Designing a minibinder for a DUF892 family protein

Our target is a DUF892 family protein from Haloferacales.

Target sequence: MLYDAADDPASLSTEELREAYEAQIRRAVERVGVETAAERTGVDESDVAAVADGPAPELRLEDAAELAALDGDAPDAETIVLEVRDHLLLGMTTGVLDVDTIASNVDLDLSGQEIQQAIEGRSAMTLHELAAIQRYIEERNDR

Starting binder sequence: DEEIREIIVRFLQEMRKAAYKSGDPKMLRAFRRLLRTFAAGDYAAFEEALREFKDEFYDIYEYIYREVFR

Predicted complex (target, then binder):
């Protein structure tokens, strides 16, 4: 879930990749409806409605995972978050990329330390931030 | 050394796919421990984790052993 929303993230813009995440989330939310999704996950109903309509660049990864987990075939939200973060770390390891390099090459208002905290799960990450980081890592590894 | 690193990275990629596809808590724990120790450059801890989890990933462990530790 989420990290695998697009077939070729390296070929997409940040916005296009974020839209792919949102499409996965929207499909899961539509299975039960916005009100039910909010009740089951504890995600604010306004945030659920925003991602259902799109765009929702500021939706947090943890909330996105809660909503995605409503899909009957999906893992639970904690597993989705772990898999996303593991995918990023493995991609950095594959490409010998450090967080300072990522910070210098993505258009985010984050330092290398803030990116490291987000990847490690010590701080929040938004869908926009996830898309920018994932896209960059995958572009670098596509060589 | 770079050839060995590429083998380990490929192994980690296959382990990730298998662990998350199965959902097995032991496989997930094994993969995450191996990834984190290798990414940190703590190769002593990586080798310890590899030995600890060899039964969960025996076929892949045997392949790495023959290519890396031969």
């Amino acid at each position: 879930m989420l990290y695998d929303a697009a077939d070729d993230p390296a070929s997409l813009s940040t916005e296009e990749l974020r839209e792919a995440y949102e499409a996965q989330i929207r499909r899961a939310v539509e299975r039960v409806g916005v009100e039910t999704a909010a009740e089951r996950t504890g995600v604010d109903e306004s945030d659920v409605a925003a991602v259902a309509d799109g765009p929702a660049p500021e939706l947090r990864l943890e909330d996105a995972a809660e909503l995605a987990a409503l899909d009957g075939d999906a893992p639970d939200a904690e597993t989705i978050v772990l898999e996303v973060r593991d995918h990023l770390l493995l991609g950095m390891t594959t490409g010998v990329l450090d967080v300072d390099t990522i910070a210098s090459n993505v258009d985010l208002d984050l330092s290398g330390q803030e990116i490291q905290q987000a990847i490690e799960g010590r701080s929040a990450m938004t869908l926009h931030e996830l898309a920018a980081i994932q896209r960059y890592i995958e572009e670098r590894n596509d060589r | 050394d770079e050839e060995i690193r590429e083998i380990i990275v490929r192994f980690l990629q296959e382990m990730r796919k298998a662990a998350y596809k199965s959902g097995d808590p032991k496989m997930l724990r094994a993969f995450r421990r191996l990834l984190r120790t290798f990414a940190a450059g703590d190769y002593a801890a990586f080798e310890e984790a590899l030995r600890e989890f060899k039964d969960e990933f025996y076929d892949i462990y045997e392949y790495i052993y023959r290519e890396v530790f031969r």

All the structures and binding outcomes here are computational predictions, and none has been measured.

(1) We begin with Leu35Ile and Ala39Gly in the binder's second helix, and computed binding drops sharply. In the starting design, Leu35 lies against the target's Asp86, Leu89 and Leu90, while Ala39 meets Leu89. The mutant cannot be placed reliably on the target. Isoleucine branches closer to the backbone, and glycine removes a methyl group and tends to loosen helices, so either could be responsible. The starting design remains the current lead.

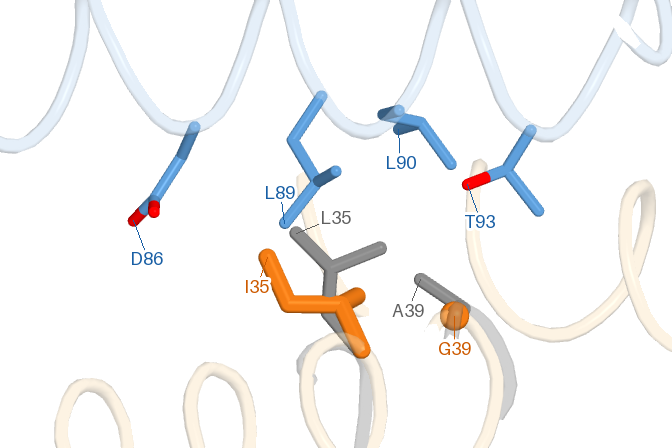
Leu35Ile and Ala39Gly overlaid on the earlier pose, with old side chains gray, new ones orange, and target residues Asp86, Leu89, Leu90 and Thr93 blue. These views use one predicted model apiece and draw its polar contacts as dashes; the description keeps to bonds found in a majority of the models.

(2) Next comes Leu35Tyr alone, which is predicted to bind far worse. No dependable pose emerges, but a reasonable inference is that leucine's place beside the target's Leu89 and Leu90 cannot accommodate a large ring with a polar tip.

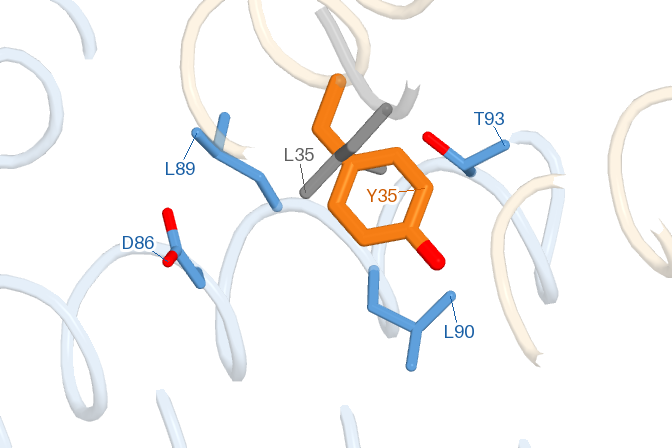
Leu35Tyr beside the target's Asp86, Leu89, Leu90 and Thr93.

(3) With Tyr20Thr and Arg32Lys, computed binding falls steeply. Both original residues engage the target's Asp86: Tyr20, in the first helix, by a hydrogen bond, and Arg32, in the second, by a salt bridge. Tyr20 also covers target Thr79 and Glu83. Threonine probably lacks the reach, and lysine keeps the charge with different geometry, but the mutant's position is uncertain and we cannot separate the two effects.

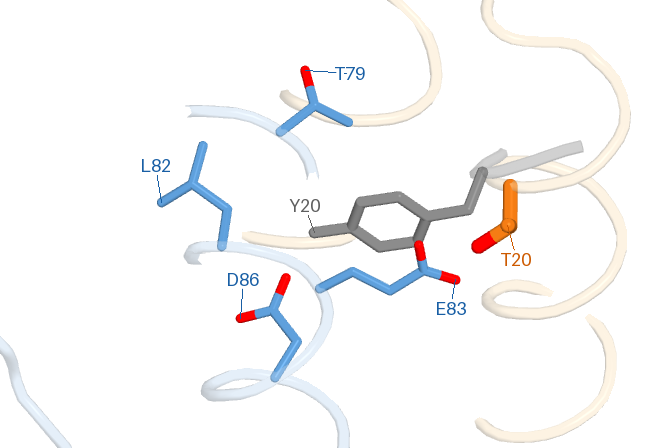
Tyr20Thr overlaid on the earlier pose, with target Thr79, Leu82, Glu83 and Asp86.

(4) The mutant carrying Gln13Glu and Leu35Gln is predicted to bind much worse. Both original side chains touch the target's Leu90, and no convincing complex forms after the change. Putting a charge and a polar amide around that leucine plausibly spoils a hydrophobic patch, though each substitution's share is unknown.

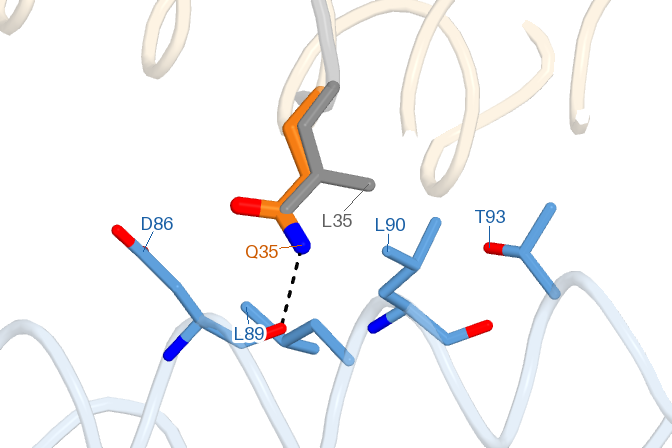
Leu35Gln with target residues Asp86, Leu89, Leu90 and Thr93.

(5) Now take Ile64Val, in the fourth helix: computed binding goes up. Neither side chain makes lasting contact with the target. Elsewhere, binder Tyr20 gains contact with target Leu82 and loses its hydrogen bond to the Glu83 backbone, while binder Phe31 eases away from target Asp86. The helices may settle differently, but the contacts do not clearly explain the gain. This mutant becomes the current lead.

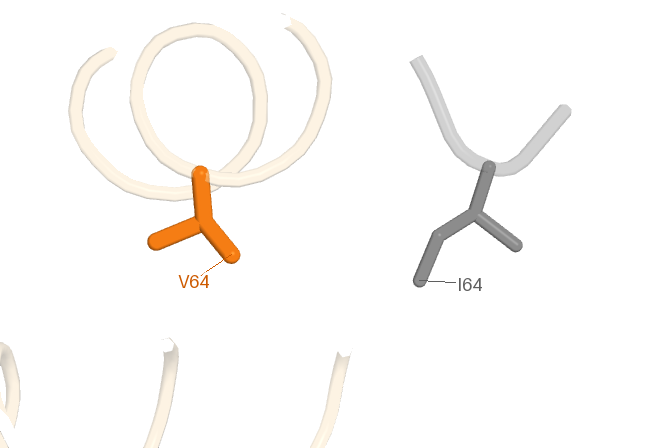
Ile64Val, with the old binder overlaid on the new pose and no target residue near enough to draw.

(6) Phe38Val, in the second helix, lowers computed binding. The phenylalanine ring rests on the target's Thr93, which valine only grazes. Binder Gln13 also loses a hydrogen bond to target Thr94, although the contacts given up with Ile64Val return. Position 38 seems to need a longer side chain, and we keep phenylalanine.

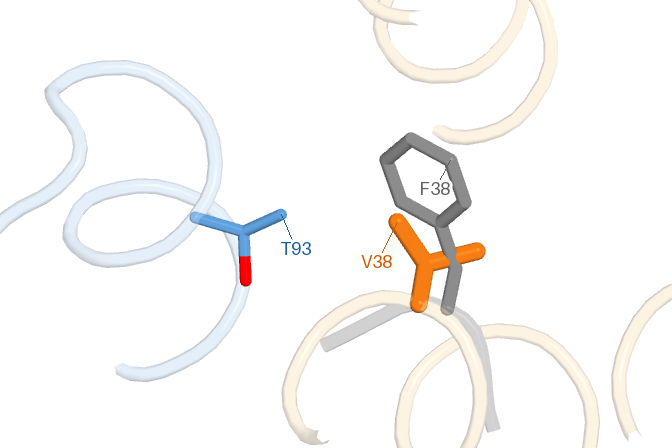
Phe38Val next to the target's Thr93.

(7) With Pro25Lys, also in the second helix, the binder is predicted to bind better. Proline has no persistent target contact, whereas lysine just reaches the target's Asp76. A positive charge near this acidic loop residue may help, as may the change in backbone flexibility. We carry Lys25 forward in the current lead.

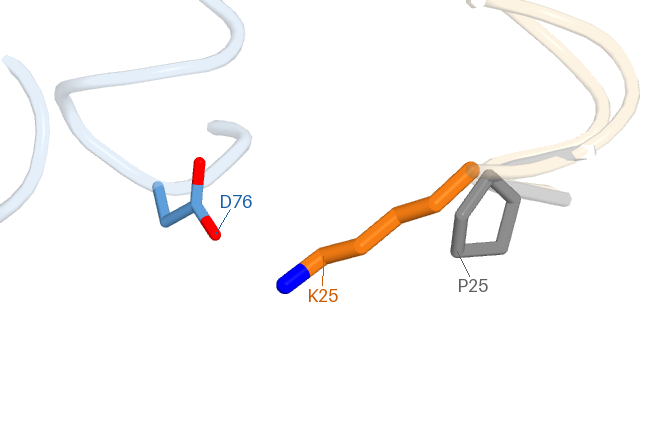
Pro25Lys and the target's Asp76.

(8) Arg5Glu reverses a charge early in the first helix, and computed binding goes down. Arginine donates a hydrogen bond to the backbone of target Thr93. Glutamate, shorter and unable to donate that bond, makes no stable contact, which probably explains the decline. Binder Arg16 also loses its packing against target Tyr3.

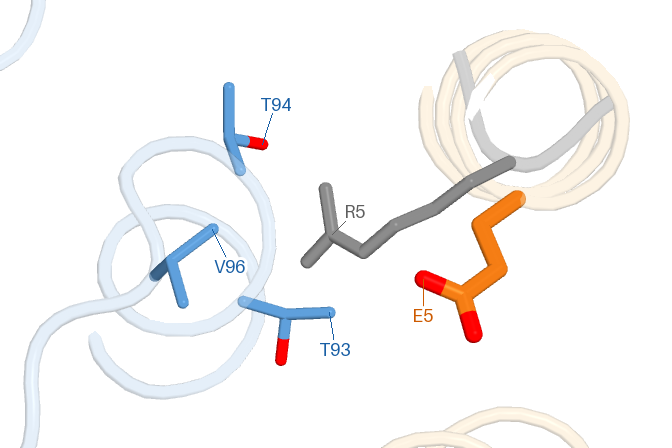
Arg5Glu near target Thr93, Thr94 and Val96.

(9) One helical turn along, the Val9Tyr mutant is predicted to bind far worse. Valine sits against target Thr94, and tyrosine touches both Thr94 and Leu90. Binder Leu12 also moves into contact with Leu90. However, the hydrogen bonds from binder Arg5 and Gln13 disappear, as does the packing of Arg16 on target Leu90. The larger ring appears to gain contact at its neighbours' expense.

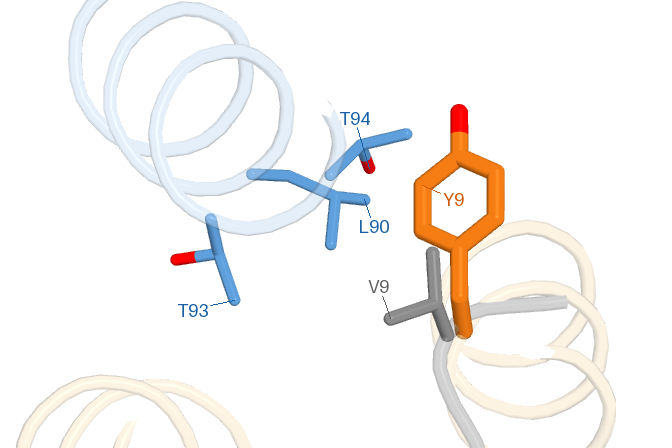
Val9Tyr with the target's Leu90, Thr93 and Thr94.

(10) Combining Arg16Val with Phe38Thr sends computed binding sharply down. In the current lead, Arg16 reaches from the first helix to lie against target Tyr3 and Leu90, hydrogen bonding to Tyr3 and forming a salt bridge with Glu83. Valine merely brushes Leu90, threonine at 38 loses hold of target Thr93, and the binder adopts a different pose. Shortening either side chain could contribute.

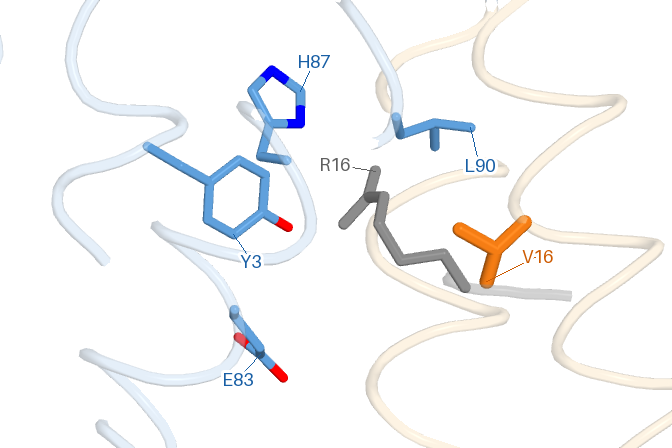
Arg16Val among target residues Tyr3, Glu83, His87 and Leu90.

(11) Leu12Ile, in the first helix, leaves computed binding essentially unchanged. Isoleucine settles against target Leu90, which leucine hardly reaches, but binder Arg16 loses its interactions with target Tyr3 and Glu83. The gain and losses may cancel, and the current lead keeps Leu12.

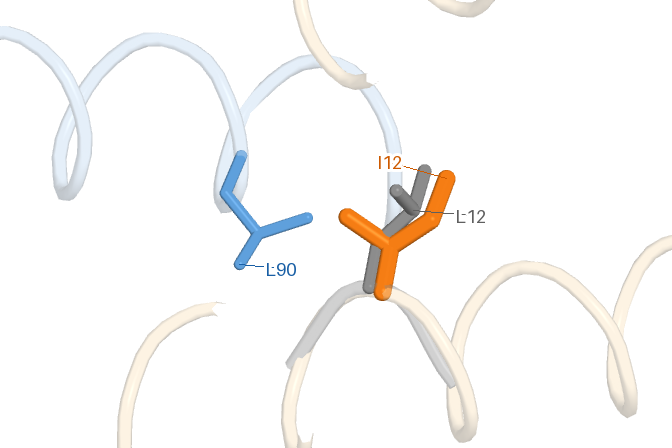
Leu12Ile beside the target's Leu90.

(12) Gln13Tyr together with Phe38Ile is predicted to bind much worse. Tyrosine preserves glutamine's contact with target Leu90 and its hydrogen bond to Thr94, while isoleucine scarcely meets target Thr93. Binder Arg16 stops packing against target Tyr3, and binder Phe31 gains contact with target Asp86. The weakened Thr93 contact recalls Phe38Val, but tyrosine's bulk may also matter.

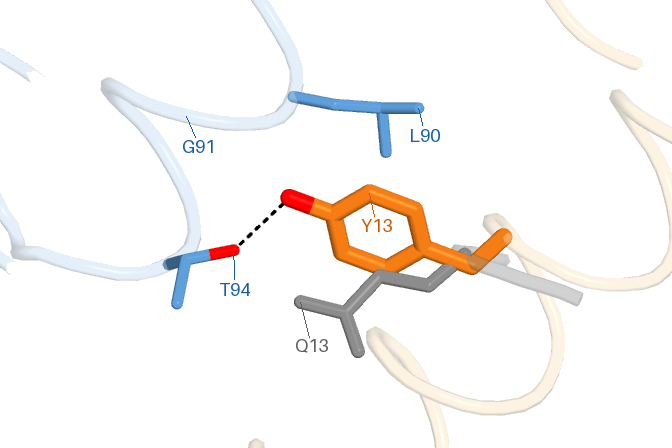
Gln13Tyr with target Leu90, Gly91 and Thr94.

(13) For Tyr20His, computed binding falls a long way. Tyrosine spans the target's Thr79, Leu82, Glu83 and Asp86, hydrogen bonding to Asp86 and the Leu82 backbone. Histidine instead contacts and hydrogen bonds to target Tyr3 and Glu83, while binder Arg16 loses its polar links to those same residues. The smaller ring apparently abandons a useful surface and competes with a neighbour.

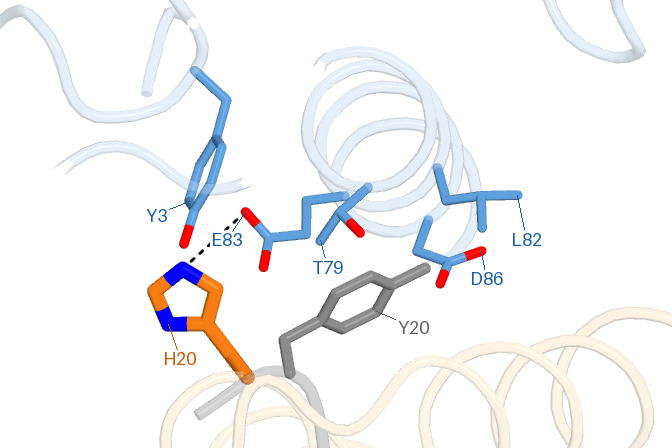
Tyr20His with the target's Tyr3, Thr79, Leu82, Glu83 and Asp86.

(14) The mutant with Arg16Asn and Phe31Arg is predicted to bind far worse. It has no trustworthy pose, so we can reason only from the old contacts. Asparagine is probably too short to span target Tyr3, Glu83 and Leu90. Binder Phe31, in the second helix, only skims target Asp86, but a charge in its place might disturb the binder's own packing.

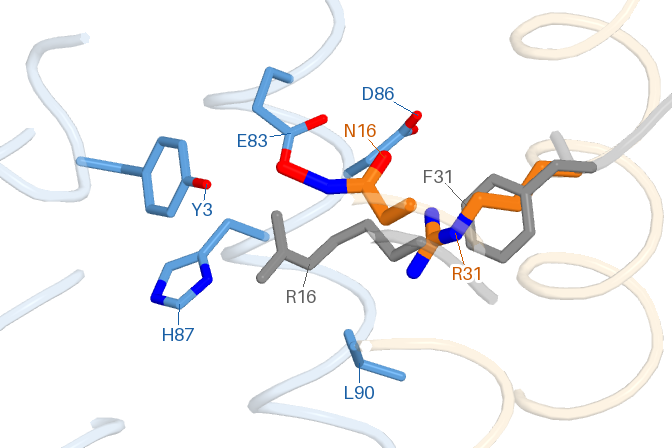
Arg16Asn and Phe31Arg with target Tyr3, Glu83, Asp86, His87 and Leu90.

(15) Pairing Arg16Phe with Ile60Val raises computed binding. Phenylalanine gives up arginine's hydrogen bond and salt bridge, but lies across the target's Tyr3, Glu83, Asp86, His87 and Leu90. Broad aromatic packing plausibly outweighs the lost polar bonds. Position 60, in the fourth helix, has no sustained target contact before or after, yet neither does position 64, so we cannot credit Phe16 alone. Both substitutions enter the current lead.

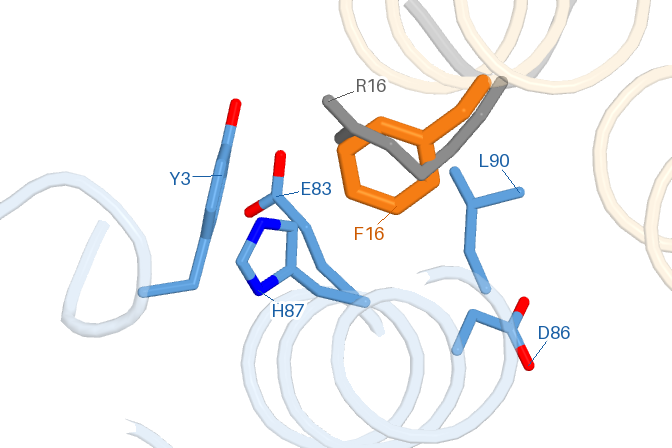
Arg16Phe with target Tyr3, Glu83, Asp86, His87 and Leu90.

(16) With Gln13Glu and Phe38Val, computed binding goes down. Glutamate stays against target Leu90 but loses the hydrogen bond to Thr94, perhaps because it lacks glutamine's amide donor. Valine does touch target Thr93 here, though it lowers computed binding on its own in mutant 6. Either substitution may contribute, and neither is kept.

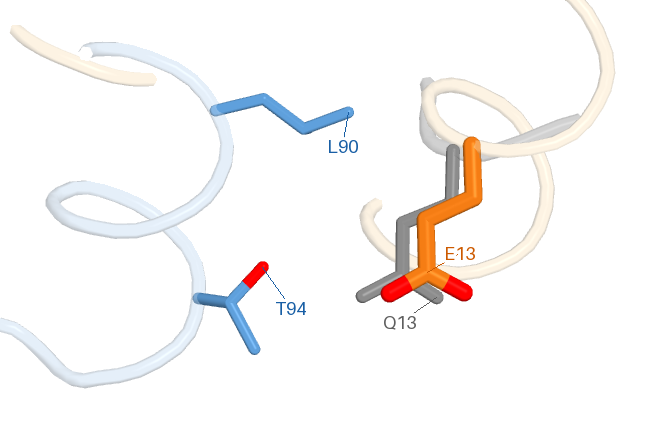
Gln13Glu beside the target's Leu90 and Thr94.

The best design overall is mutant 15, which carries Arg16Phe, Pro25Lys, Ile60Val and Ile64Val. It is predicted to bind far better than the starting design, with a confidently modelled interface.

Final binder sequence: DEEIREIIVRFLQEMFKAAYKSGDKKMLRAFRRLLRTFAAGDYAAFEEALREFKDEFYDVYEYVYREVFR

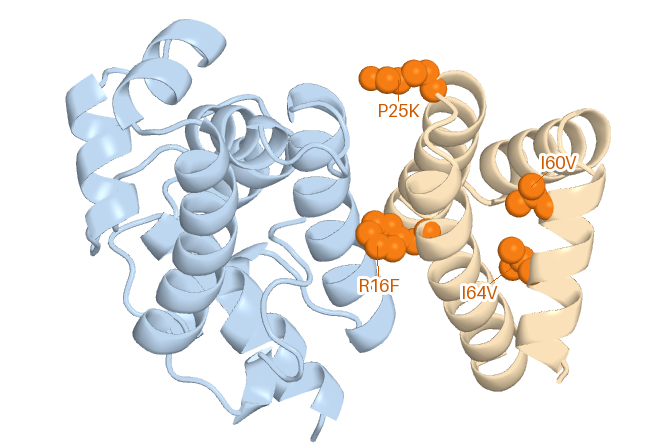
The final complex, with the target pale blue, the binder pale orange, and side chains that differ from the start as orange spheres.

So what does this target want? The predictions favor two binder helices covering its surface from Thr79 to Thr94. Around the target's Leu89, Leu90, Thr93 and Thr94, they favor closely fitted nonpolar side chains: leucine at binder position 35, phenylalanine at 38 and a compact valine at 9, with Ala39 alongside. Binder Arg5 and Gln13 supply hydrogen bonds to the target's Thr93 backbone and to Thr94.

Toward the acidic end of the site, the predictions favor aromatic rings and a peripheral positive charge. Binder Tyr20 combines packing with hydrogen bonds, Phe16 offers a broad face, and Arg32 rests against target Leu82 and Asp86. In the final model, binder Lys25 forms salt bridges with target Asp76 and Glu78. The preferences at binder positions 13, 16, 32 and 39 are less certain, because these change only alongside another substitution.

The predictions argue against tyrosine at 9 or 35, short branched residues at 38, a smaller side chain at 20 and a negative charge at 5. They also suggest looking beyond the interface, where trimming position 64 to valine improves computed binding.